# Nanobody swaps against a Stappiaceae PAS domain-containing protein

The target, a PAS domain-containing protein from Stappiaceae: MSNNTFVEPLPLSNVESGLAGERAQFLLNTWKDNSGVMIRDSRMTKLSPWLLLTLPSAEPGDVPKITFAGNQTTFRRFFPHALDSEAQKPATSFLPSVYRKGVADAYQTAIRGEPWLDIQRTGNRLGAGVPDMTLQRLLVRFETRSGIVRIFCLMELLEIHEQRDLSDHTRHPHYCPQKPDWHPAYQAMVPPMSERCARIG

The starting nanobody, numbered sequentially along its chain: QVQLQESGGGLVQPGGSLRLSCAASGSLSNFLLIGWYRQAPGKQREPVAISISEDNINYAEPVKGRFTISRDNAQNKVYLQMNSLKPEDTAVYYCWLIGRRPIRQSWGQGTQVTVSS

Predicted complex (target, then binder):
């Protein structure tokens, strides 16, 4: 029963060429240019609203623990309180096990240091109230000079299949995090307060 | 298993035009992504155009404004209109699809496009 019918790997050349989007191209190029070492770069800070970061370890068949999710991520859109300190359960528990099992293998590849690109059609696997979506996922592994490793997940929402979304507001919400929930070694990902509440469009 | 067959390649002068066609053995409504790749001699295969939906189409920078992807659902065909062709467009062009169930890539056999004077 390990047949994964909703996730398909894609060629990384889609990212290199820009066809997987400008955010993905920047992320992968930054990874390549720095050999996977996280460096101080204001452009990485400006990308952080769209990034989800995880620990670099997970049980086989499961996803790693989420340590940060930017305000523009699909995760925050559909699970907005999963990382609140008052949530009383791990953020990954908001993802149904059928979804976690299906997306888990790519994290093992990323943990080994190989960038990974895929496309997903979620169906009903994210639970009641979450629409069927087509998602693109780029995973890359970064390490700080002090040895702190995180897996960077850039998830692009390509299409919502069961929702008529006639408002552009749901695609470009304000980035305004009130309580940061990231490891201090990744402080460079946090934009200055003056930029946190700007509309991102 | 979906079978893809390209046609419409050939020899053309710089500045000329060609229209590539891709015939699919299944209905195009059963596919998530539709696209074209190309492979020049001695180079890796690269994407040219990817249609995520009728309103969401991404083109590689070297072909923006010159190439147009389109589809005909009634005939189960995908097209690539190539205008203002340049010698660097010389390559084998491949039709590419991502199916719905299972989510799986399918590739055509390729059609040669040669742009030379």
């Amino acid at each position: 029963m390990s047949n994964n019918t909703f996730v398909e790997p894609l060629p990384l050349s889609n990212v290199e060429s820009g066809l997987a989007g400008e955010r993905a191209q920047f992320l992968l190029n930054t990874w390549k240019d720095n050999s996977g070492v996280m460096i101080r770069d204001s452009r990485m800070t400006k990308l952080s609203p769209w990034l989800l970061l995880t620990l670099p370890s997970a049980e086989p068949g499961d996803v790693p623990k989420i340590t940060f999710a930017g305000n523009q991520t699909t995760f925050r859109r559909f699970f907005p309180h999963a990382l609140d300190s008052e949530a009383q359960k791990p953020a990954t528990s908001f993802l149904p096990s059928v979804y976690r099992k299906g997306v888990a293998d790519a994290y093992q590849t990323a943990i080994r240091g190989e960038p990974w690109l895929d496309i997903q059609r979620t169906g009903n696997r994210l639970g009641a109230g979450v629409p069927d979506m087509t998602l693109q996922r780029l995973l890359v592994r970064f390490e700080t000079r002090s040895g702190i490793v995180r897996i960077f997940c850039l998830m692009e929402l390509l299409e919502i299949h069961e929702q008529r979304d006639l408002s552009d507001h749901t695609r470009h919400p304000h980035y305004c995090p009130q309580k940061p929930d990231w490891h201090p070694a990744y402080q460079a990902m946090v934009p200055p307060m003056s930029e946190r509440c700007a509309r991102i469009g | 298993q979906v079978q893809l067959q390209e046609s419409g390649g050939g020899l053309v002068q710089p500045g000329g035009s060609l229209r590539l066609s891709c015939a699919a053995s299944g209905s195009l409504s059963n596919f998530l992504l539709i696209g074209w790749y190309r492979q020049a001699p001695g180079k890796q295969r690269e994407p040219v155009a990817i249609s995520i939906s009728e309103d969401n189409i991404n083109y590689a920078e070297p072909v923006k404004g010159r190439f147009t992807i389109s589809r005909d659902n009634a005939q189960n065909k995908v097209y690539l209109q190539m205008n203002s062709l340049k010698p660097e467009d010389t390559a084998v062009y491949y039709c590419w699809l991502i199916g719905r169930r299972p989510i799986r890539q399918s590739w055509g056999q390729g059609t040669q496009v040669t742009v030379s004077s």

Every structure and outcome here was computed, so effects on binding are plausible estimates rather than measurements.

## Round 1: N58R/R104K

The binder's N58, in CDR2, lay against target L19 and hydrogen-bonded to its backbone, while R104 in CDR3 formed a salt bridge with target E8. With both swapped, the design ranked far better and became the reference.

R58 kept the L19 contacts and added a salt bridge to target E156, whereas K104 only grazed E8. Nearby, binder I103 picked up target V7 and I119. Arginine's reach to E156 probably helped, though the swaps were not separated.

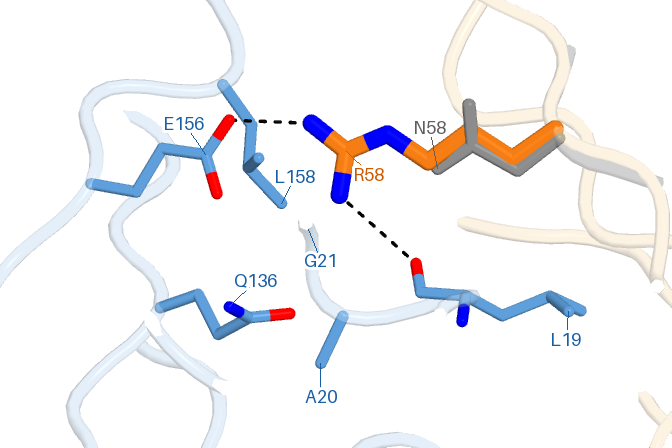
N58R with target L19, A20, G21 and E156, showing the old side chain in gray, the new one in orange and the target's residues in blue. These views use one predicted model apiece and draw its polar contacts as dashes; the text goes by what most predictions agree on, which may be fewer bonds.

## Round 2: I50F/K104Y

In CDR2, I50 rested on target L19, and in CDR3, K104 brushed E8. Predicted affinity was far lower with this pair.

The new rings touched the same partners, but the binder's framework P47 lost target S17 and L19, and its I103 lost Q120. Despite new contacts elsewhere, the extra bulk may have disturbed the fit.

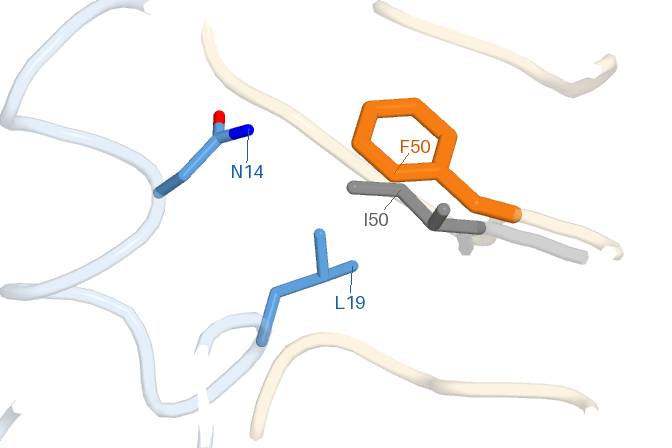
I50F beside target N14 and L19.

## Round 3: L28I/R58N

L28 in CDR1 had no lasting contact with the target, while R58 engaged both L19 and E156. The design ranked far worse.

I28 stayed off the interface. N58 retained the backbone hydrogen bond but lost the L19 packing and the salt bridge, which suggests that arginine supplied much of the gain in round 1.

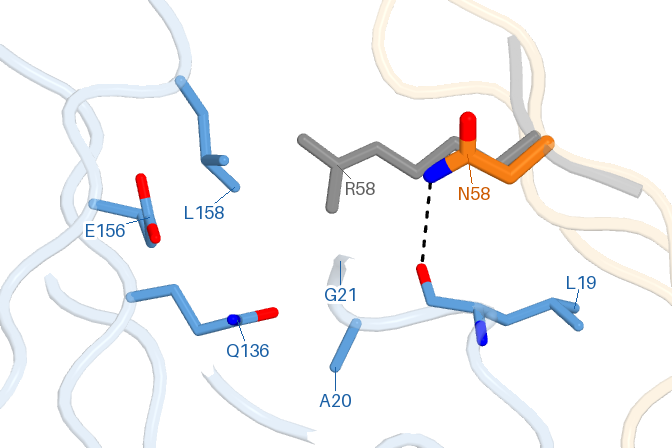
R58N near target L19, E156 and L158.

## Round 4: I98F/K104N

These CDR3 swaps replaced residues in light contact with the target, I98 at L10 and K104 at E8. They were predicted to destabilize the complex greatly.

The binder could not be placed with confidence, so there were no reliable contacts to explain the result.

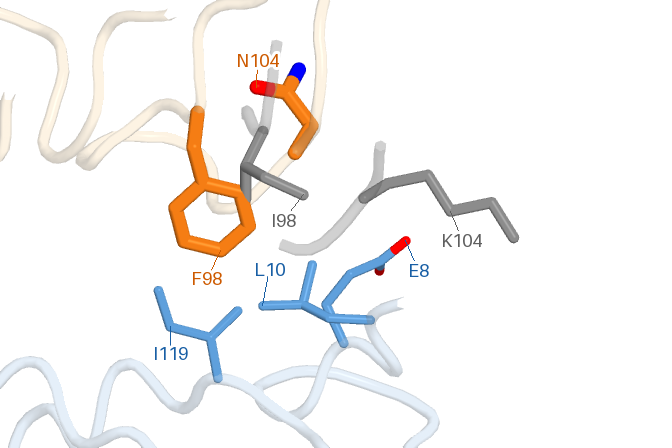
I98F/K104N with target E8, L10 and I119.

## Round 5: I34V/I103L

I34 in CDR1 made no sustained target contact, while I103 in CDR3 lay across target F6, V7, E8, I119 and Q120. Predicted affinity rose, and this design took over as the reference, carrying R58 and K104 with it.

L103 kept those partners and also reached R121. Leucine branches farther from the backbone than isoleucine, which may suit this patch, although V34 could have helped indirectly while staying clear of the target.

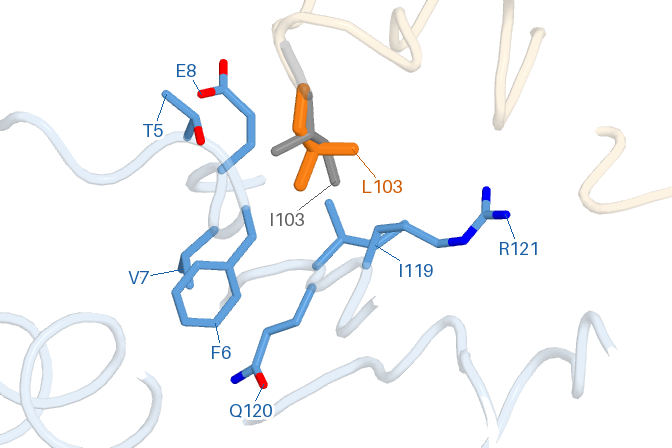
I103L among target F6, V7, E8, I119, Q120 and R121.

## Round 6: R101E/P102S

Neither R101 nor P102, both in CDR3, held on to the target. The pair ranked worse than the reference.

E101 remained free and S102 skimmed target T5. The binder's Q105 traded its backbone hydrogen bond to E8 for another bond to that residue, and P47 lost target S17. Removing proline may have loosened the loop.

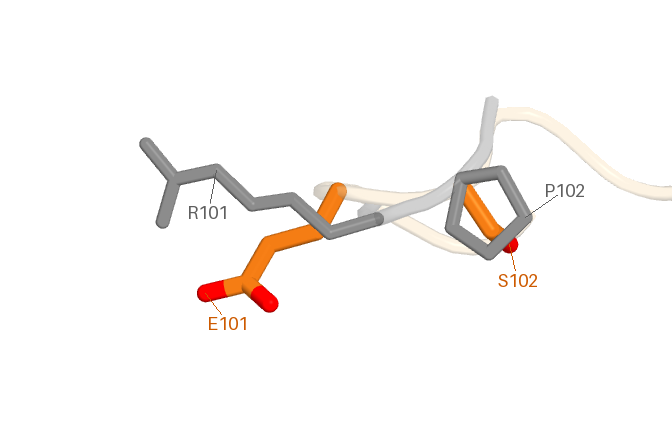
R101E/P102S, with no target residue close enough to be drawn.

## Round 7: E54S/R101E

E54 in CDR2, like R101, lacked a regular partner on the target. Swapping both left the ranking about the same, and the reference was kept.

Neither new residue engaged the target. Since R101E appeared tolerable here, P102S was the likelier cause of the drop in round 6.

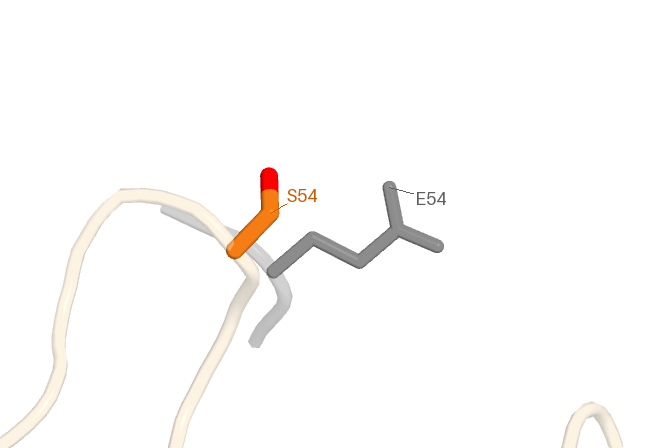
E54S, with no target residue near enough to show.

## Round 8: N30D/L32I

In CDR1, N30 sat off the interface and L32 leaned on target T134. Predicted affinity was essentially unchanged, so neither swap was carried forward.

D30 found no partner, while I32 touched target R121 as well as T134. Similarly sized aliphatic side chains seemed interchangeable here.

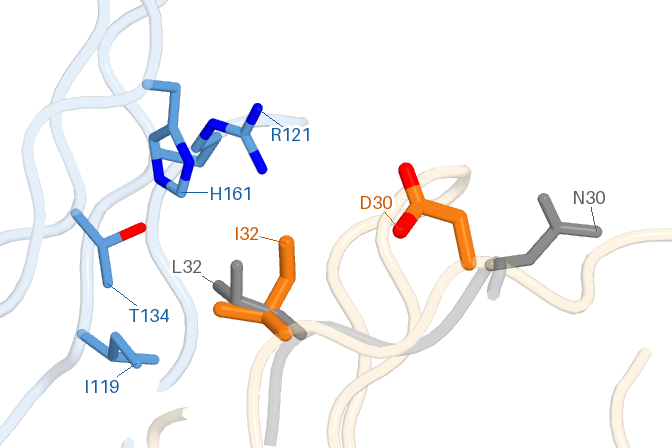
N30D/L32I with target I119, R121, T134 and H161.

## Round 9: L32F/R100N

L32 rested on target T134, and R100 in CDR3 held its positive charge close to that of target R121. Together, the swaps were predicted to destabilize the complex.

F32 lay against R121 and T134, and N100 only just met R121. Any relief from charge repulsion was apparently outweighed, perhaps by a poorly fitting ring at 32.

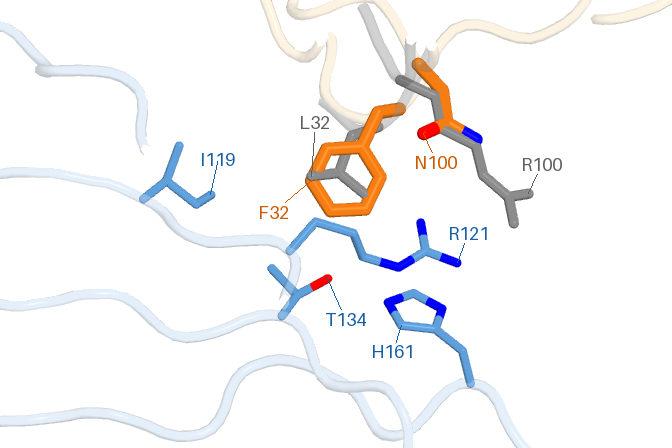
L32F/R100N near target I119, R121, T134 and H161.

## Round 10: L33Y/L103I

L33 in CDR1 sat against target I119, which L103 also touched as part of its patch. This design ranked far worse.

Y33 extended to target L158. I103 gained a backbone hydrogen bond with T5 but lost V7, I119 and Q120. The tyrosine may have crowded it away from their shared partner, I119.

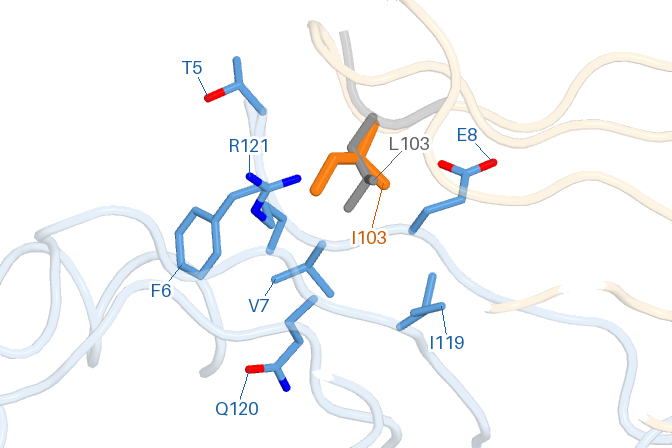
L103I with target T5, F6, V7, E8, I119, Q120 and R121.

## Round 11: R58A/R100Y

R58 bridged to target E156 and held L19, while R100 faced the like charge of R121. Replacing both arginines lowered predicted affinity.

A58 still touched L19 but made neither the hydrogen bond nor the salt bridge. Y100 settled against R121, which presumably could not repay those losses.

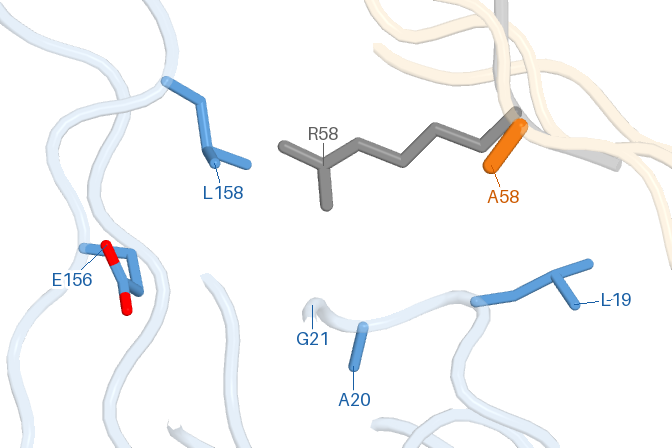
R58A beside target L19, A20, G21 and E156.

## Round 12: L32Y/S53G

L32 contacted target T134, and S53 in CDR2 grazed E159. The resulting design ranked worse.

Y32 spread over target I119, T134, E159 and H161 and hydrogen-bonded to E159. However, G53 left the interface and binder L103 lost target V7. The ring may have nudged the binder, or glycine may have slackened CDR2.

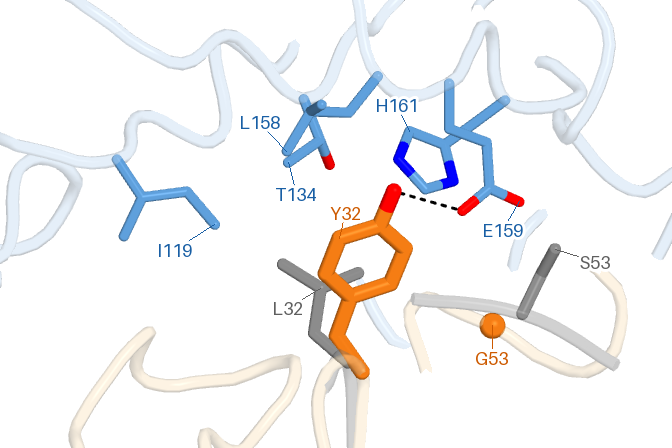
L32Y/S53G with target I119, T134, E159 and H161, with the old binder laid onto the new pose.

## Round 13: L103I/K104E

L103 covered target F6 to E8 and I119 to R121, and K104 lightly touched E8. The swaps were predicted to destabilize the complex substantially.

I103 lost V7 and E8, although binder R100 gained a hydrogen bond to target H161. E104 still brushed E8, placing one acid near another, which was probably unfavorable.

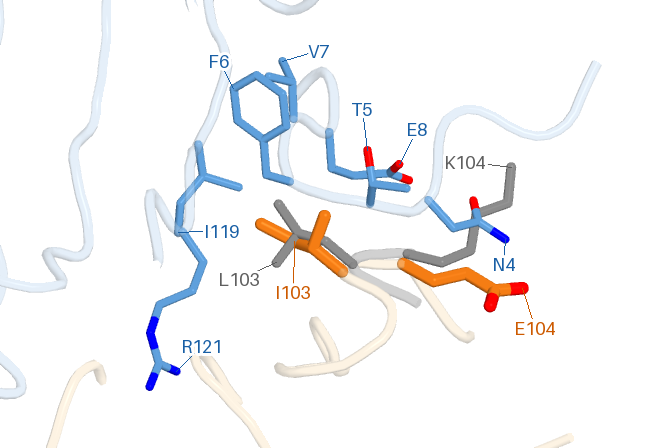
L103I/K104E near target F6, V7, E8, I119 and R121.

## Round 14: L103I/K104S

The same residues were swapped again, L103 on its broad patch and K104 at the edge of target E8. Predicted affinity was lower, though less severely than in round 13.

I103 shifted toward target T5 and away from Q120 and R121, while S104 skimmed E8. These two rounds differed only at 104, so serine appeared less costly there than glutamate, consistent with repulsion from E8.

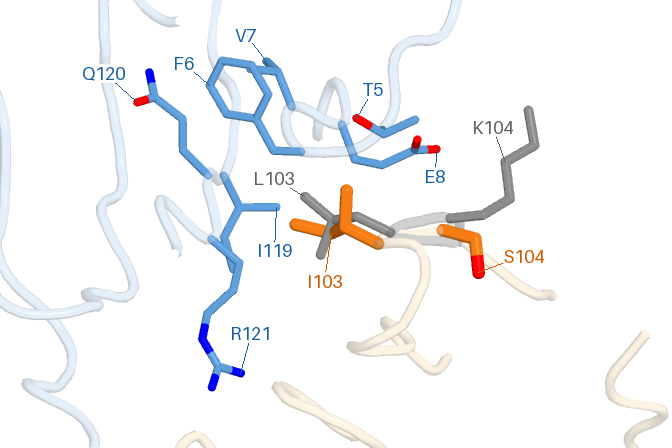
L103I/K104S with target T5, F6, V7, E8, I119, Q120 and R121.

## Round 15: L32P/R58F

L32 lay on target T134, and R58 linked L19 with E156. The ranking hardly moved, and the reference stayed.

The pose did shift. P32 left the target, and F58 lay on S17 and L19 without a salt bridge. Binder L33, I52 and L103 lost target I119, L158 and F6 respectively, while binder Y37, R45 and R100 gained contacts with N14, S13 and R121. This different arrangement may have compensated for losing arginine.

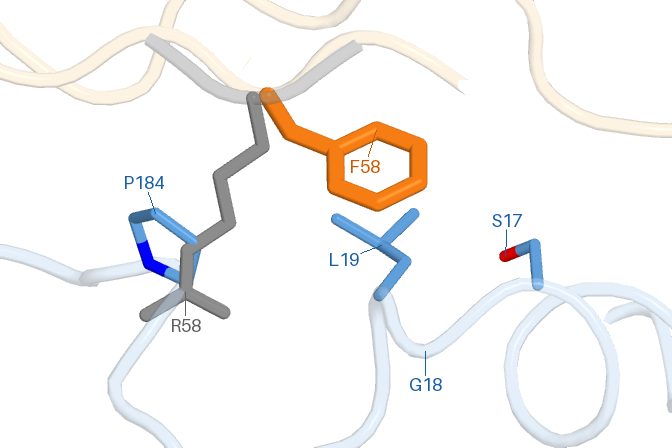
R58F near target S17, G18, L19 and P184, with the old binder laid onto the new pose.

## Round 16: R100N/L103P

R100 sat near the positive charge of target R121, which L103 also touched at one end of its patch. Predicted affinity was about level with the reference, so the swaps were not kept.

N100 hydrogen-bonded to R121, while P103 retained only F6 and R121. A friendlier partner for R121 may have offset the reduced packing. The result also made L32F the stronger suspect in round 9.

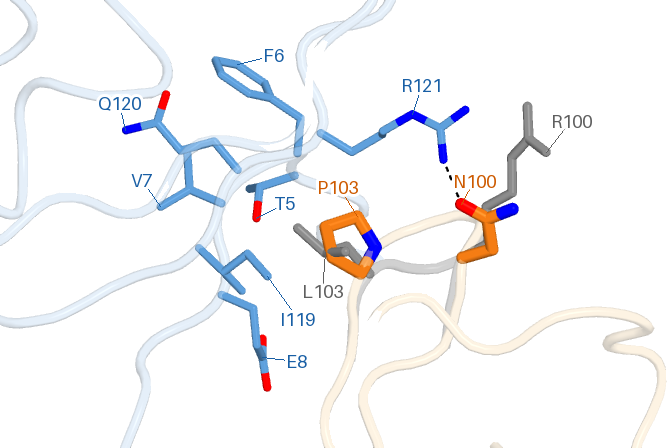
R100N/L103P with target F6, V7, E8, I119 and R121.

## Round 17: I50M/Q105E

I50 rested on target L19. Q105 in CDR3 made a backbone hydrogen bond to target E8 and also bonded to the backbone of P9. The pair ranked far worse.

M50 stayed on L19, but E105 lost both bonds and brought a negative charge close to E8. Glutamate lacks glutamine's side-chain hydrogen bond donor, so this swap was the likelier culprit. New backbone hydrogen bonds at target S17 and A20 evidently did not compensate.

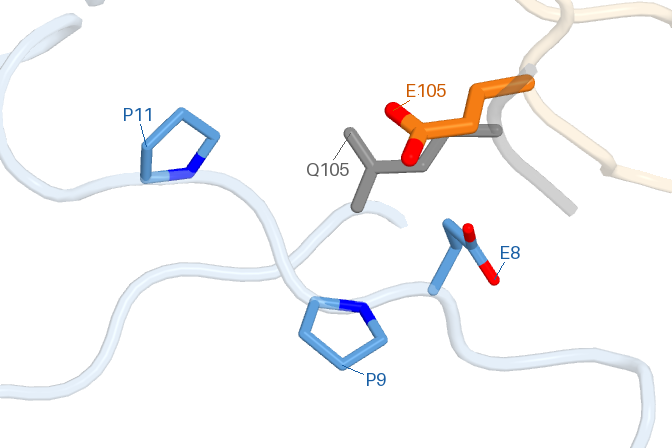
Q105E beside target E8, P9 and P11.

## Round 18: L33F/K104G

L33 pressed against target I119, and K104 just reached E8. Predicted affinity fell sharply.

F33 added target L158 and G104 still grazed E8, but binder L103 lost Q120 and R121. As in round 10, a ring at 33 coincided with poorer packing at 103, though glycine's flexibility could also have contributed.

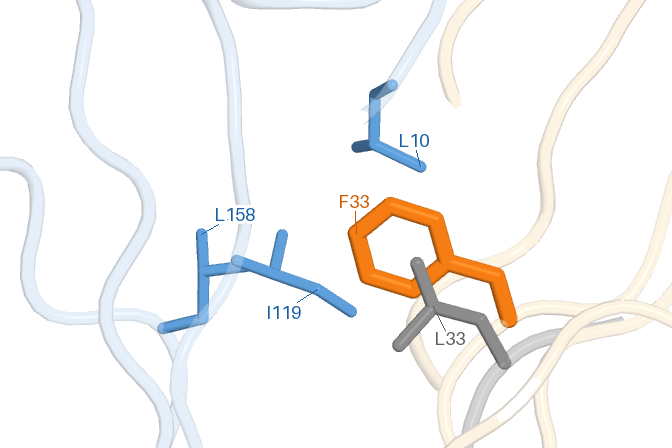
L33F with target L10, I119 and L158.

## The final design

The best design overall was the reference from round 5, carrying I34V/N58R/I103L/R104K. It ranked far better than the start, and its interface was predicted with confidence.

Its sequence: QVQLQESGGGLVQPGGSLRLSCAASGSLSNFLLVGWYRQAPGKQREPVAISISEDNIRYAEPVKGRFTISRDNAQNKVYLQMNSLKPEDTAVYYCWLIGRRPLKQSWGQGTQVTVSS

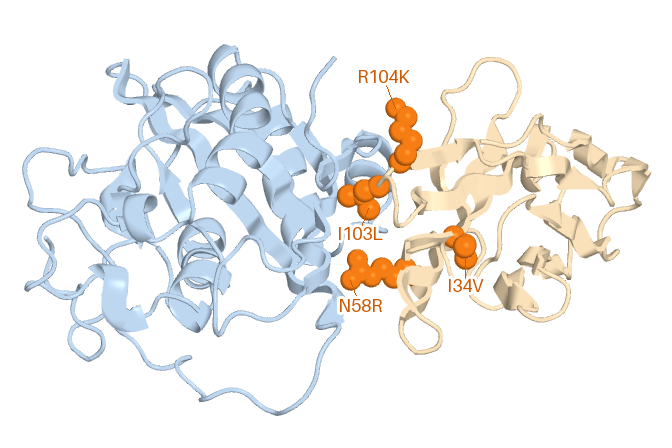
The whole final complex, with the target pale blue, the binder pale orange and the side chains that differ from the start as orange spheres.

## What this target wants

Because the swaps came in pairs, preferences at single positions are inferences. The predictions favor arginine at binder position 58, long enough to lie along target L19, bond to its backbone and pair with E156. Phenylalanine kept pace only with a second swap and a shifted pose. At 103 they favor leucine, spanning target F6 to E8 and I119 to R121, and at 105 glutamine, bonding to E8 and P9. Lysine at 104 made little contact, yet every later design that replaced it ranked worse.

Aliphatic side chains suited binder positions 32, 33 and 50, against target T134, I119 and L19 respectively. The rest of the modelled interface was never varied: binder Y37 on target P11 and N14, P47 on S13, N14, S17 and L19, I52 on L158, and W96 on L10.

The predictions argue against acids at 104 or 105, near target E8, and against aromatic rings at 32, 33 or 50, even where they add contacts. They also counsel caution about removing proline at 102. R100 remained close to the like charge of target R121, but no design that replaced it ranked better than the reference.